Q: How does a binder grip a mostly helical surface where oily and aromatic side chains sit among polar groups that give up water when covered? That is the problem posed by this site on a transposase IS200-like domain-containing protein from Bacteroidota.

The target, possibly one domain of that protein, is: MSENYKVIDSTVPTFITITVVDWVDLLVRPNYCSILDESLNYCIKEKGLSVHAYVYMTSHIHLIVTAFDGELQNVIRDFKKFTSKKLVQAIKEHPESRREWLLRKFSFEAQKSGRAKNYKVWQDGFHPVILDTLEKIEQRLKYIHYNPVEAEIVFHERDYVNSSYRNYEEDNTVFCNVNVEPLWQSVYINRVANALFSSHK

The starting minibinder, 86 residues long, is: QLSPGQARLALSLMQVRLLHKMKENGVSKEEAKEIVNMMIEAYDLGVSDENMAQIVKYVEQYENGDKEALTKLKKFLIKLLKKMRQ

This is the structural model for those sequences.
Amino acid sequence: MSENYKVIDSTVPTFITITVVDWVDLLVRPNYCSILDESLNYCIKEKGLSVHAYVYMTSHIHLIVTAFDGELQNVIRDFKKFTSKKLVQAIKEHPESRREWLLRKFSFEAQKSGRAKNYKVWQDGFHPVILDTLEKIEQRLKYIHYNPVEAEIVFHERDYVNSSYRNYEEDNTVFCNVNVEPLWQSVYINRVANALFSSHK
Amino acid sequence: QLSPGQARLALSLMQVRLLHKMKENGVSKEEAKEIVNMMIEAYDLGVSDENMAQIVKYVEQYENGDKEALTKLKKFLIKLLKKMRQ
């Protein structure tokens, strides 16, 4: 396991991509996206994660995140582990026309990886990109929110429910299921100050 | 030219860089937080473009090694906020 994300790195937002094995279009149903919402909110509440932006595409998700209470890779590993279990359970227990095919695919991927588990939903890794300049953050924030438009799923970013675009609009009265911490909030800056000047034991 | 959201993001990133520089230069946690919180308050109270440009100038000077710029920034923020809070 890499030690690339130490305390000093915890103050810099990171862009990550988490992809379903073989790019399977798993995330096309609201109940699967709800599992992701609940798991992100759990990591926010219990694992020191701040989610600054997100989008759920059909076969992958993008996040802009900061981990203030630990190493980001550990939080993401736990997120992938939790969501993998919940997604497989949902495939087994709820209406899903692709059930047999999905479970067989994920079982094959688990066997191919050589791991001691029955199913593998997510590709290994999370492709971190450090966003340490305004230009990098603006580019990735626009990318994350525009992705559904570029994919021709919606005509405008505001129409895509499974993203943080609405958290960044000035008059945001729309309900959002993920507790996003926009990068311009004073809470974020004070958390950065606390992390930089803290001697945590 | 910048939208309100873009301007706030730019401010936040400048503050992150300033915090790193203050840490590097041995500034106390308390003073570092005081300065960035004054910058946040000034922005929230509607700081003019002219005064924001001055704040940016002091931050850039400090980042470039002019340690006196931090003291000037702090004094400027104190005077600015006293006037804006009235």
């Amino acid at each position: 396991m890499s030690e690339n994300y130490k305390v000093i790195d915890s103050t810099v937002p990171t862009f990550i991509t988490i992809t379903v094995v073989d790019w399977v279009d798993l995330l096309v149903r609201p109940n699967y996206c709800s599992i992701l919402d609940e798991s992100l909110n759990y990591c926010i509440k219990e694992k020191g994660l701040s989610v600054h932006a997100y989008v759920y595409m059909t076969s992958h998700i993008h996040l802009i995140v900061t981990a203030f209470d630990g190493e980001l890779q550990n939080v993401i590993r736990d997120f992938k582990k939790f969501t993998s279990k919940k997604l497989v359970q949902a495939i087994k227990e709820h209406p899903e026309s692709r059930r047999e095919w999905l479970l067989r695919k994920f079982s094959f991927e688990a066997q191919k990886s050589g791991r001691a588990k029955n199913y593998k939903v997510w590709q290994d890794g999370f492709h971190p990109v450090i966003l340490d300049t305004l230009e990098k953050i603006e580019q990735r924030l626009k990318y994350i929110h525009y992705n559904p438009v570029e994919a021709e799923i919606v005509f405008h970013e505001r129409d895509y429910v499974n993203s943080s675009y609405r958290n960044y609009e000035e008059d945001n009265t729309v309900f959002c299921n993920v507790n996003v911490e926009p990068l311009w909030q004073s809470v974020y800056i004070n958390r950065v100050a606390n992390a930089l000047f803290s001697s945590h034991k | 030219q910048l939208s309100p959201g873009q301007a706030r993001l730019a401010l936040s990133l400048m503050q992150v860089r300033l915090l790193h520089k203050m840490k590097e230069n041995g500034v106390s946690k308390e003073e570092a937080k005081e300065i960035v919180n004054m910058m946040i308050e000034a922005y929230d109270l509607g700081v003019s473009d002219e005064n924001m440009a001055q704040i940016v100038k002091y931050v850039e000077q400090y980042e470039n090694g002019d340690k006196e710029a931090l003291t000037k920034l702090k004094k400027f923020l104190i005077k600015l906020l006293k006037k804006m809070r009235q």

A: The design lays two helices against the site, offering nonpolar contact and hydrogen bonds. Every structure and outcome here is a computed prediction, with nothing measured in an assay. Each mutant is made from, and compared with, the best design so far, the incumbent.

Q: What does L9→D do to binding?

A: It is predicted to impair binding. Binder L9, on the first helix, rests against target L183, and with aspartate the complex cannot be reliably placed. Burying a charge beside a leucine is probably costly.

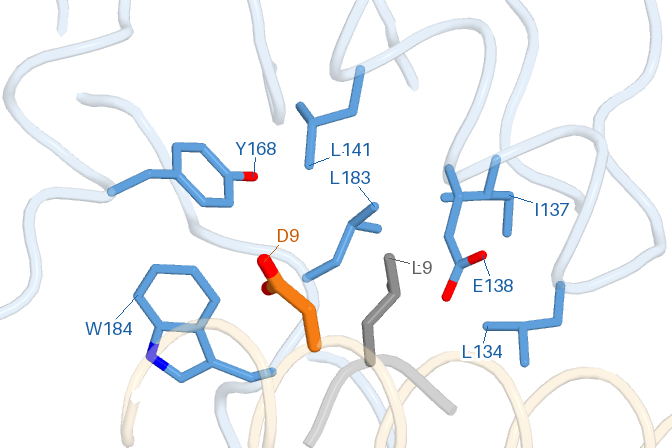
L9→D, with the old side chain gray, the new one orange and target residues, including L141, L183 and W184, blue. These views use one predicted model apiece and draw its polar contacts as dashes; the description keeps to bonds found in a majority of the models.

Q: How does R8→S + K33→Q affect the favourability of binding?

A: Predicted favourability goes down. Binder R8 lies against target W184, while K33, on the second helix, touches target A193 and hydrogen-bonds to N194. The mutant has no trustworthy bound structure, and neither swap can be blamed alone.

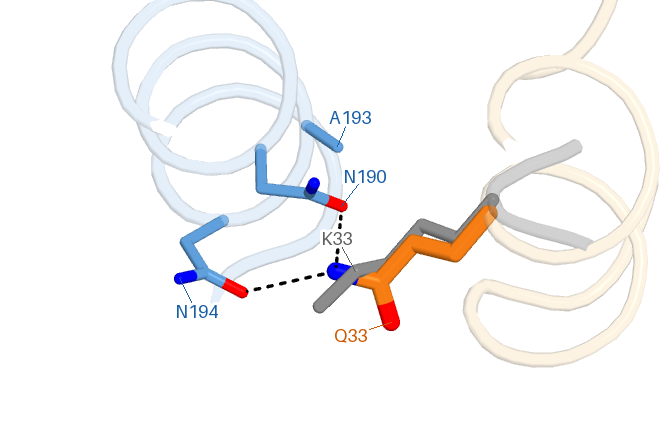
K33→Q beside target N190, A193 and N194.

Q: How does L19→V stack up against the incumbent?

A: Far behind it in predicted binding. Binder L19 nestles against target V192 and A193. The shorter valine may fill that space poorly, and its branching suits helices less, but the modelled complex is too uncertain to show its contacts.

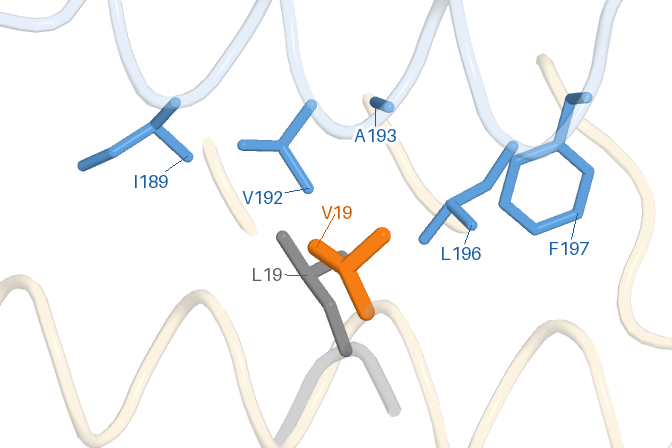
L19→V near target V192, A193 and L196.

Q: Does Q15→W + M22→L gain or lose affinity?

A: Neither; predicted affinity is about the same, so the incumbent stays. Binder position 15 meets target I189 as either glutamine or tryptophan, and position 22 only grazes target F197 either way. The large ring finds no new partner.

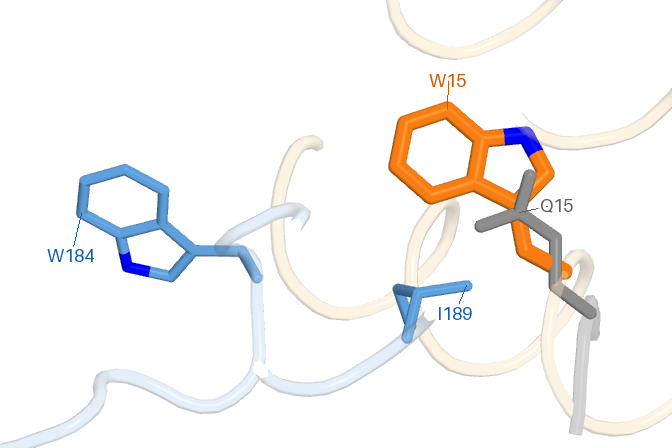
Q15→W with target W184 and I189.

Q: Should L13→Y bind worse than the incumbent?

A: No, it is predicted to bind far better, and it becomes the incumbent. Binder L13 contacts target L134 and I137. Tyrosine keeps both, adds T133 and hydrogen-bonds to the backbone of D132. Its ring plausibly covers the oily patch while its hydroxyl satisfies a polar group at the edge.

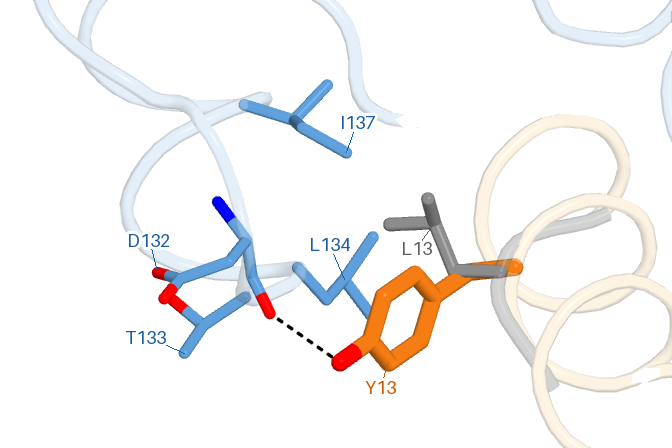
L13→Y among target D132, T133, L134 and I137.

Q: Does A10→E + Y13→Q strengthen binding?

A: No, predicted binding gets much weaker. Binder Q13 retains only target L134, losing the backbone hydrogen bond and the tyrosine's other contacts. Binder A10 merely brushes L134, whereas glutamate puts a negative charge near target E138. Lost packing and repulsion may both contribute.

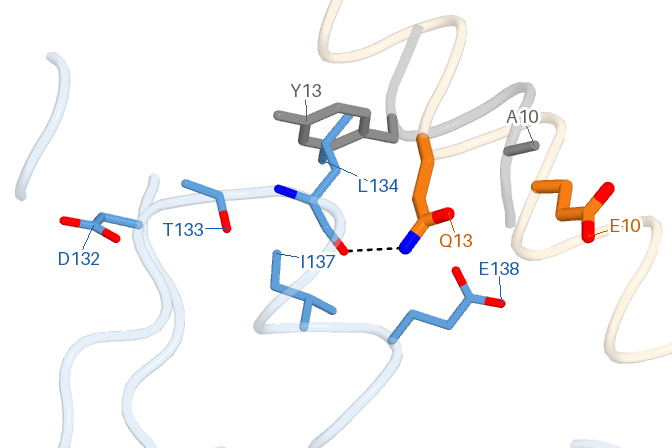
A10→E + Y13→Q with target D132, L134 and E138.

Q: Explain what Y13→Q + Q15→A does to binding.

A: It severely impairs predicted binding. Binder Q13 reaches target L134 and I137 but loses D132 and T133, while binder A15 still meets target I189. Losing the tyrosine is the likelier cause, since the previous mutant shares that swap, though neither mutant isolates it.

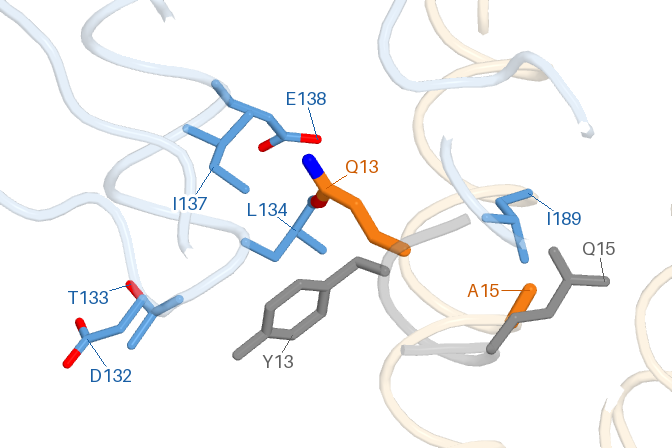
Y13→Q + Q15→A with target D132, L134, I137 and I189.

Q: Is binding more or less favourable with A10→V + I40→A?

A: Less, by prediction. Binder V10 makes fuller contact with target L134 than alanine does. However, shrinking binder I40 gives up target I189 and nearly all contact with S186, and the hydrogen bond from binder N37 to target N190 disappears. The second helix seems to lose more than the first gains.

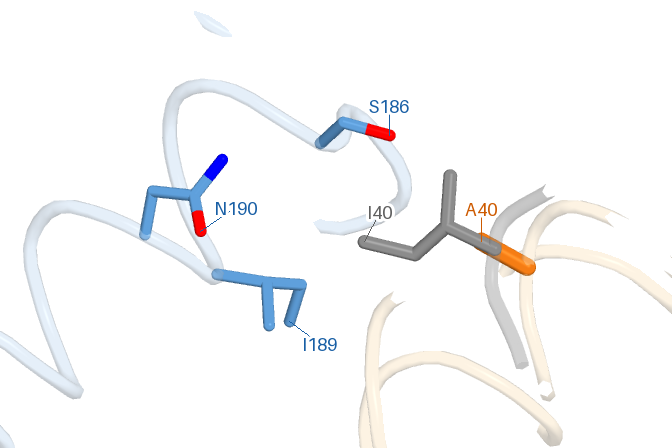
I40→A beside target S186, I189 and N190.

Q: Where does L9→F + S12→E + V36→L + I40→Y stand against the incumbent?

A: Far behind in predicted binding. In the incumbent, L9 touches target L134, I137 and L183, and S12 hydrogen-bonds to the L183 backbone while resting on target W184. Binder V36 and I40 both meet target I189. Every swap adds bulk, so crowding is plausible, but no dependable bound arrangement emerges to single one out.

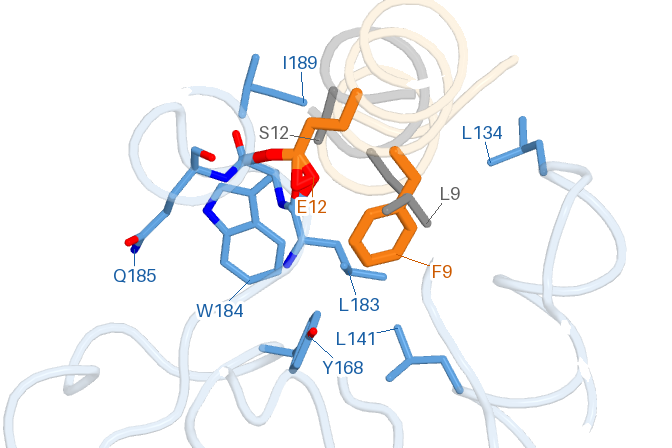
L9→F + S12→E near target L134, L183 and W184.

Q: Is affinity gained or lost with G5→M + V47→P?

A: Predicted affinity is gained, and this mutant becomes the incumbent. Binder G5 has no lasting contact, whereas methionine reaches target Y168, although binder L9 loses target I137. Position 47, in a binder loop, stays unengaged. A flexible, sulfur-bearing chain against an aromatic ring is a reasonable explanation, but the proline may contribute indirectly.

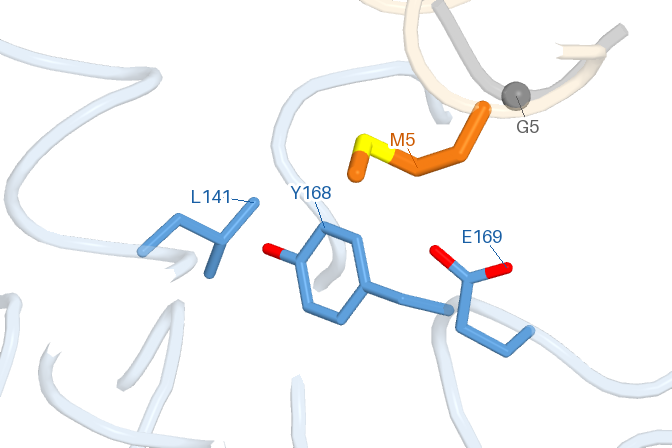
G5→M with target L141, Y168 and E169.

Q: Would L11→F + Q15→A + V16→I + P47→I be expected to bind worse?

A: No, it is expected to bind better, and all four swaps carry forward. Binder I16 keeps the valine's contact with target V192 and adds I189, which binder A15 also still touches. Positions 11 and 47 have no consistent target partner before or after.

Elsewhere, binder S12 shifts its hydrogen bond from the backbone of target L183 to that of W184, binder Y13 regains target I137, and binder V36 loses I189. Fuller nonpolar packing at position 16 may help, but the credit belongs to the set.

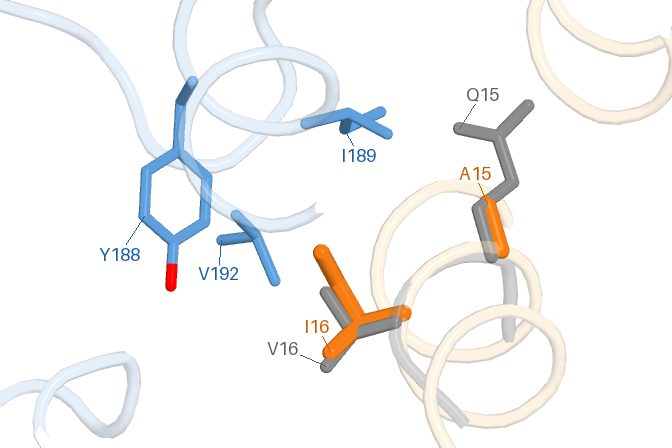
Q15→A + V16→I beside target Y188, I189 and V192.

Q: Does V27→F make binding stronger?

A: No, predicted binding stays about the same, and the incumbent remains. This binder loop position only skims target F197 with either side chain. Binder I16 trades target I189 for Y188, and binder K33 picks up target N190, with no evident net benefit.

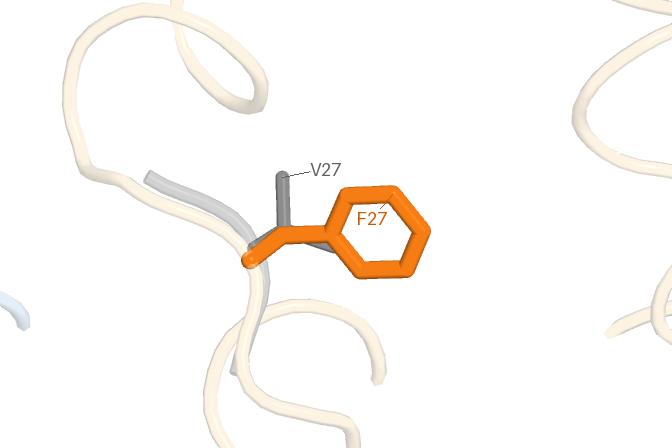
V27→F, with no target residue close enough to be drawn.

Q: What effect does L19→V + K33→M have on binding?

A: It impairs predicted binding. Binder V19 still touches target A193. Binder M33 lies against target N190 and A193 but cannot make the lysine's hydrogen bond to N194. Binder N37 also loses its bond to N190, and I16 moves from target I189 to Y188. Leaving the target's amides without these partners may hurt, though L19→V already fares badly alone in the starting design.

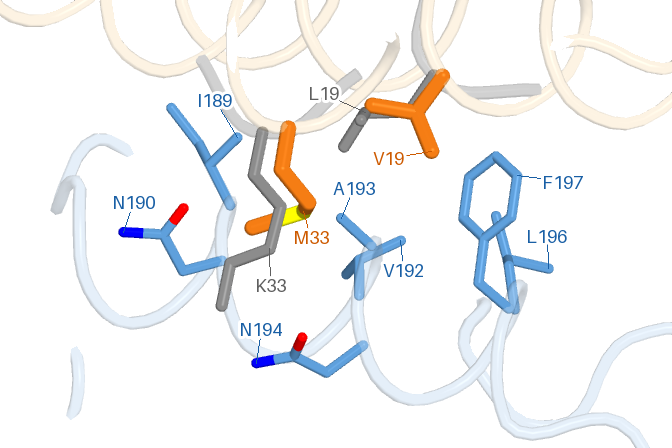
L19→V + K33→M with target N190, A193 and N194.

Q: What happens to the favourability of binding with V27→A + K29→E?

A: It is essentially unaffected in the prediction, so the incumbent stands. Binder position 27 remains at the fringe of target F197. Binder E29 loses the lysine's contact with target N194 but keeps F197, suggesting that the charge here matters little.

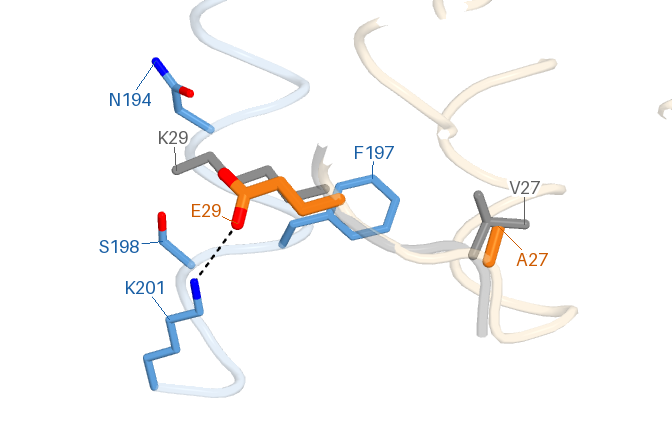
V27→A + K29→E near target N194, F197 and K201.

Q: How does R8→S compare with the incumbent?

A: It falls behind in predicted binding. Serine still touches target W184, but probably cannot cover the ring as arginine's long, positively charged side chain can. Meanwhile, binder S12 returns its hydrogen bond to the target L183 backbone, Y13 loses target I137, and I16 exchanges target I189 for Y188, so the cost may be spread along the helix.

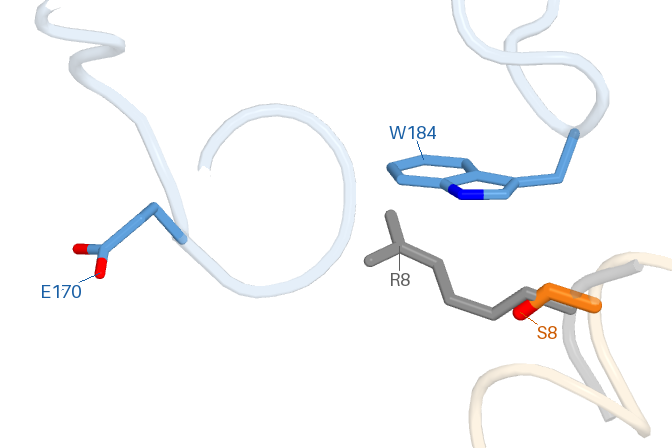
R8→S with target E170 and W184.

Q: Does L19→V + I40→F gain affinity or lose it?

A: It loses a great deal of predicted affinity. Binder V19 keeps target A193, and binder F40 keeps target S186 and I189. Binder K33 moves from A193 to target N190, and binder V36 regains I189. These contacts do not explain so large a drop, although every mutant containing L19→V falls behind.

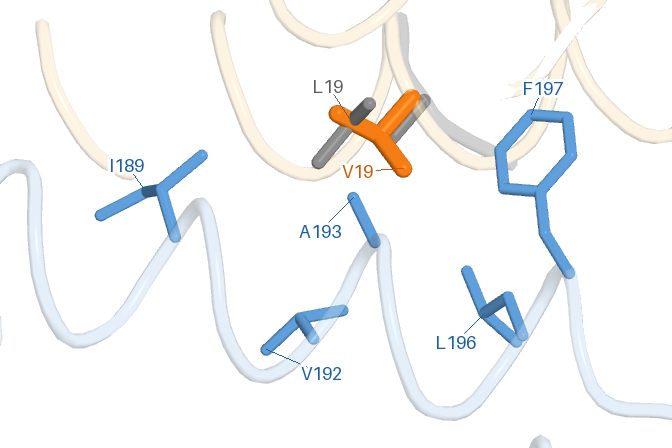
L19→V among target I189, V192 and A193.

Q: Which design is best overall?

A: The one carrying G5→M + L11→F + L13→Y + Q15→A + V16→I + V47→I. It is predicted to bind far better than the start, with a confidently modelled interface.

Its sequence is: QLSPMQARLAFSYMAIRLLHKMKENGVSKEEAKEIVNMMIEAYDLGISDENMAQIVKYVEQYENGDKEALTKLKKFLIKLLKKMRQ

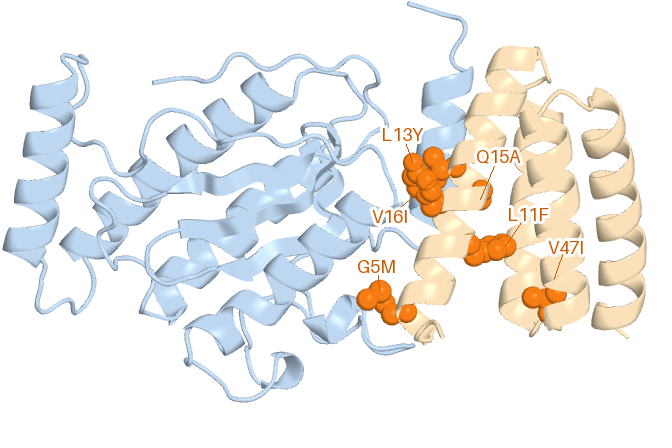
The whole final complex, with the target pale blue, the binder pale orange and side chains that differ from the start as orange spheres.

Q: What does this target want from a binder?

A: The predictions favour nonpolar coverage edged with hydrogen bonds. The clearest case is binder Y13, which covers target L134 and I137 while bonding to the D132 backbone. Along the same helix, they favour arginine at 8 against target W184 and leucine at 19 against target A193. The best design also keeps a nonpolar L9 by target L183, with binder S12 and K23 bonding to the target backbone. Binder M5 on target Y168 and I16 on target I189 and V192 look useful, though each arrives with other swaps.

On the second helix, the predictions favour keeping polar K33 and N37 opposite target N194 and N190, and a medium-sized, oily I40 against target I189, although no swap tests these alone.

They argue against aspartate at binder position 9, shortening R8 or L19, trading Y13 for glutamine, enlarging several interface residues together, and possibly placing an acid near target E138. Swaps at binder positions 22, 27 and 29, around target F197, make little predicted difference.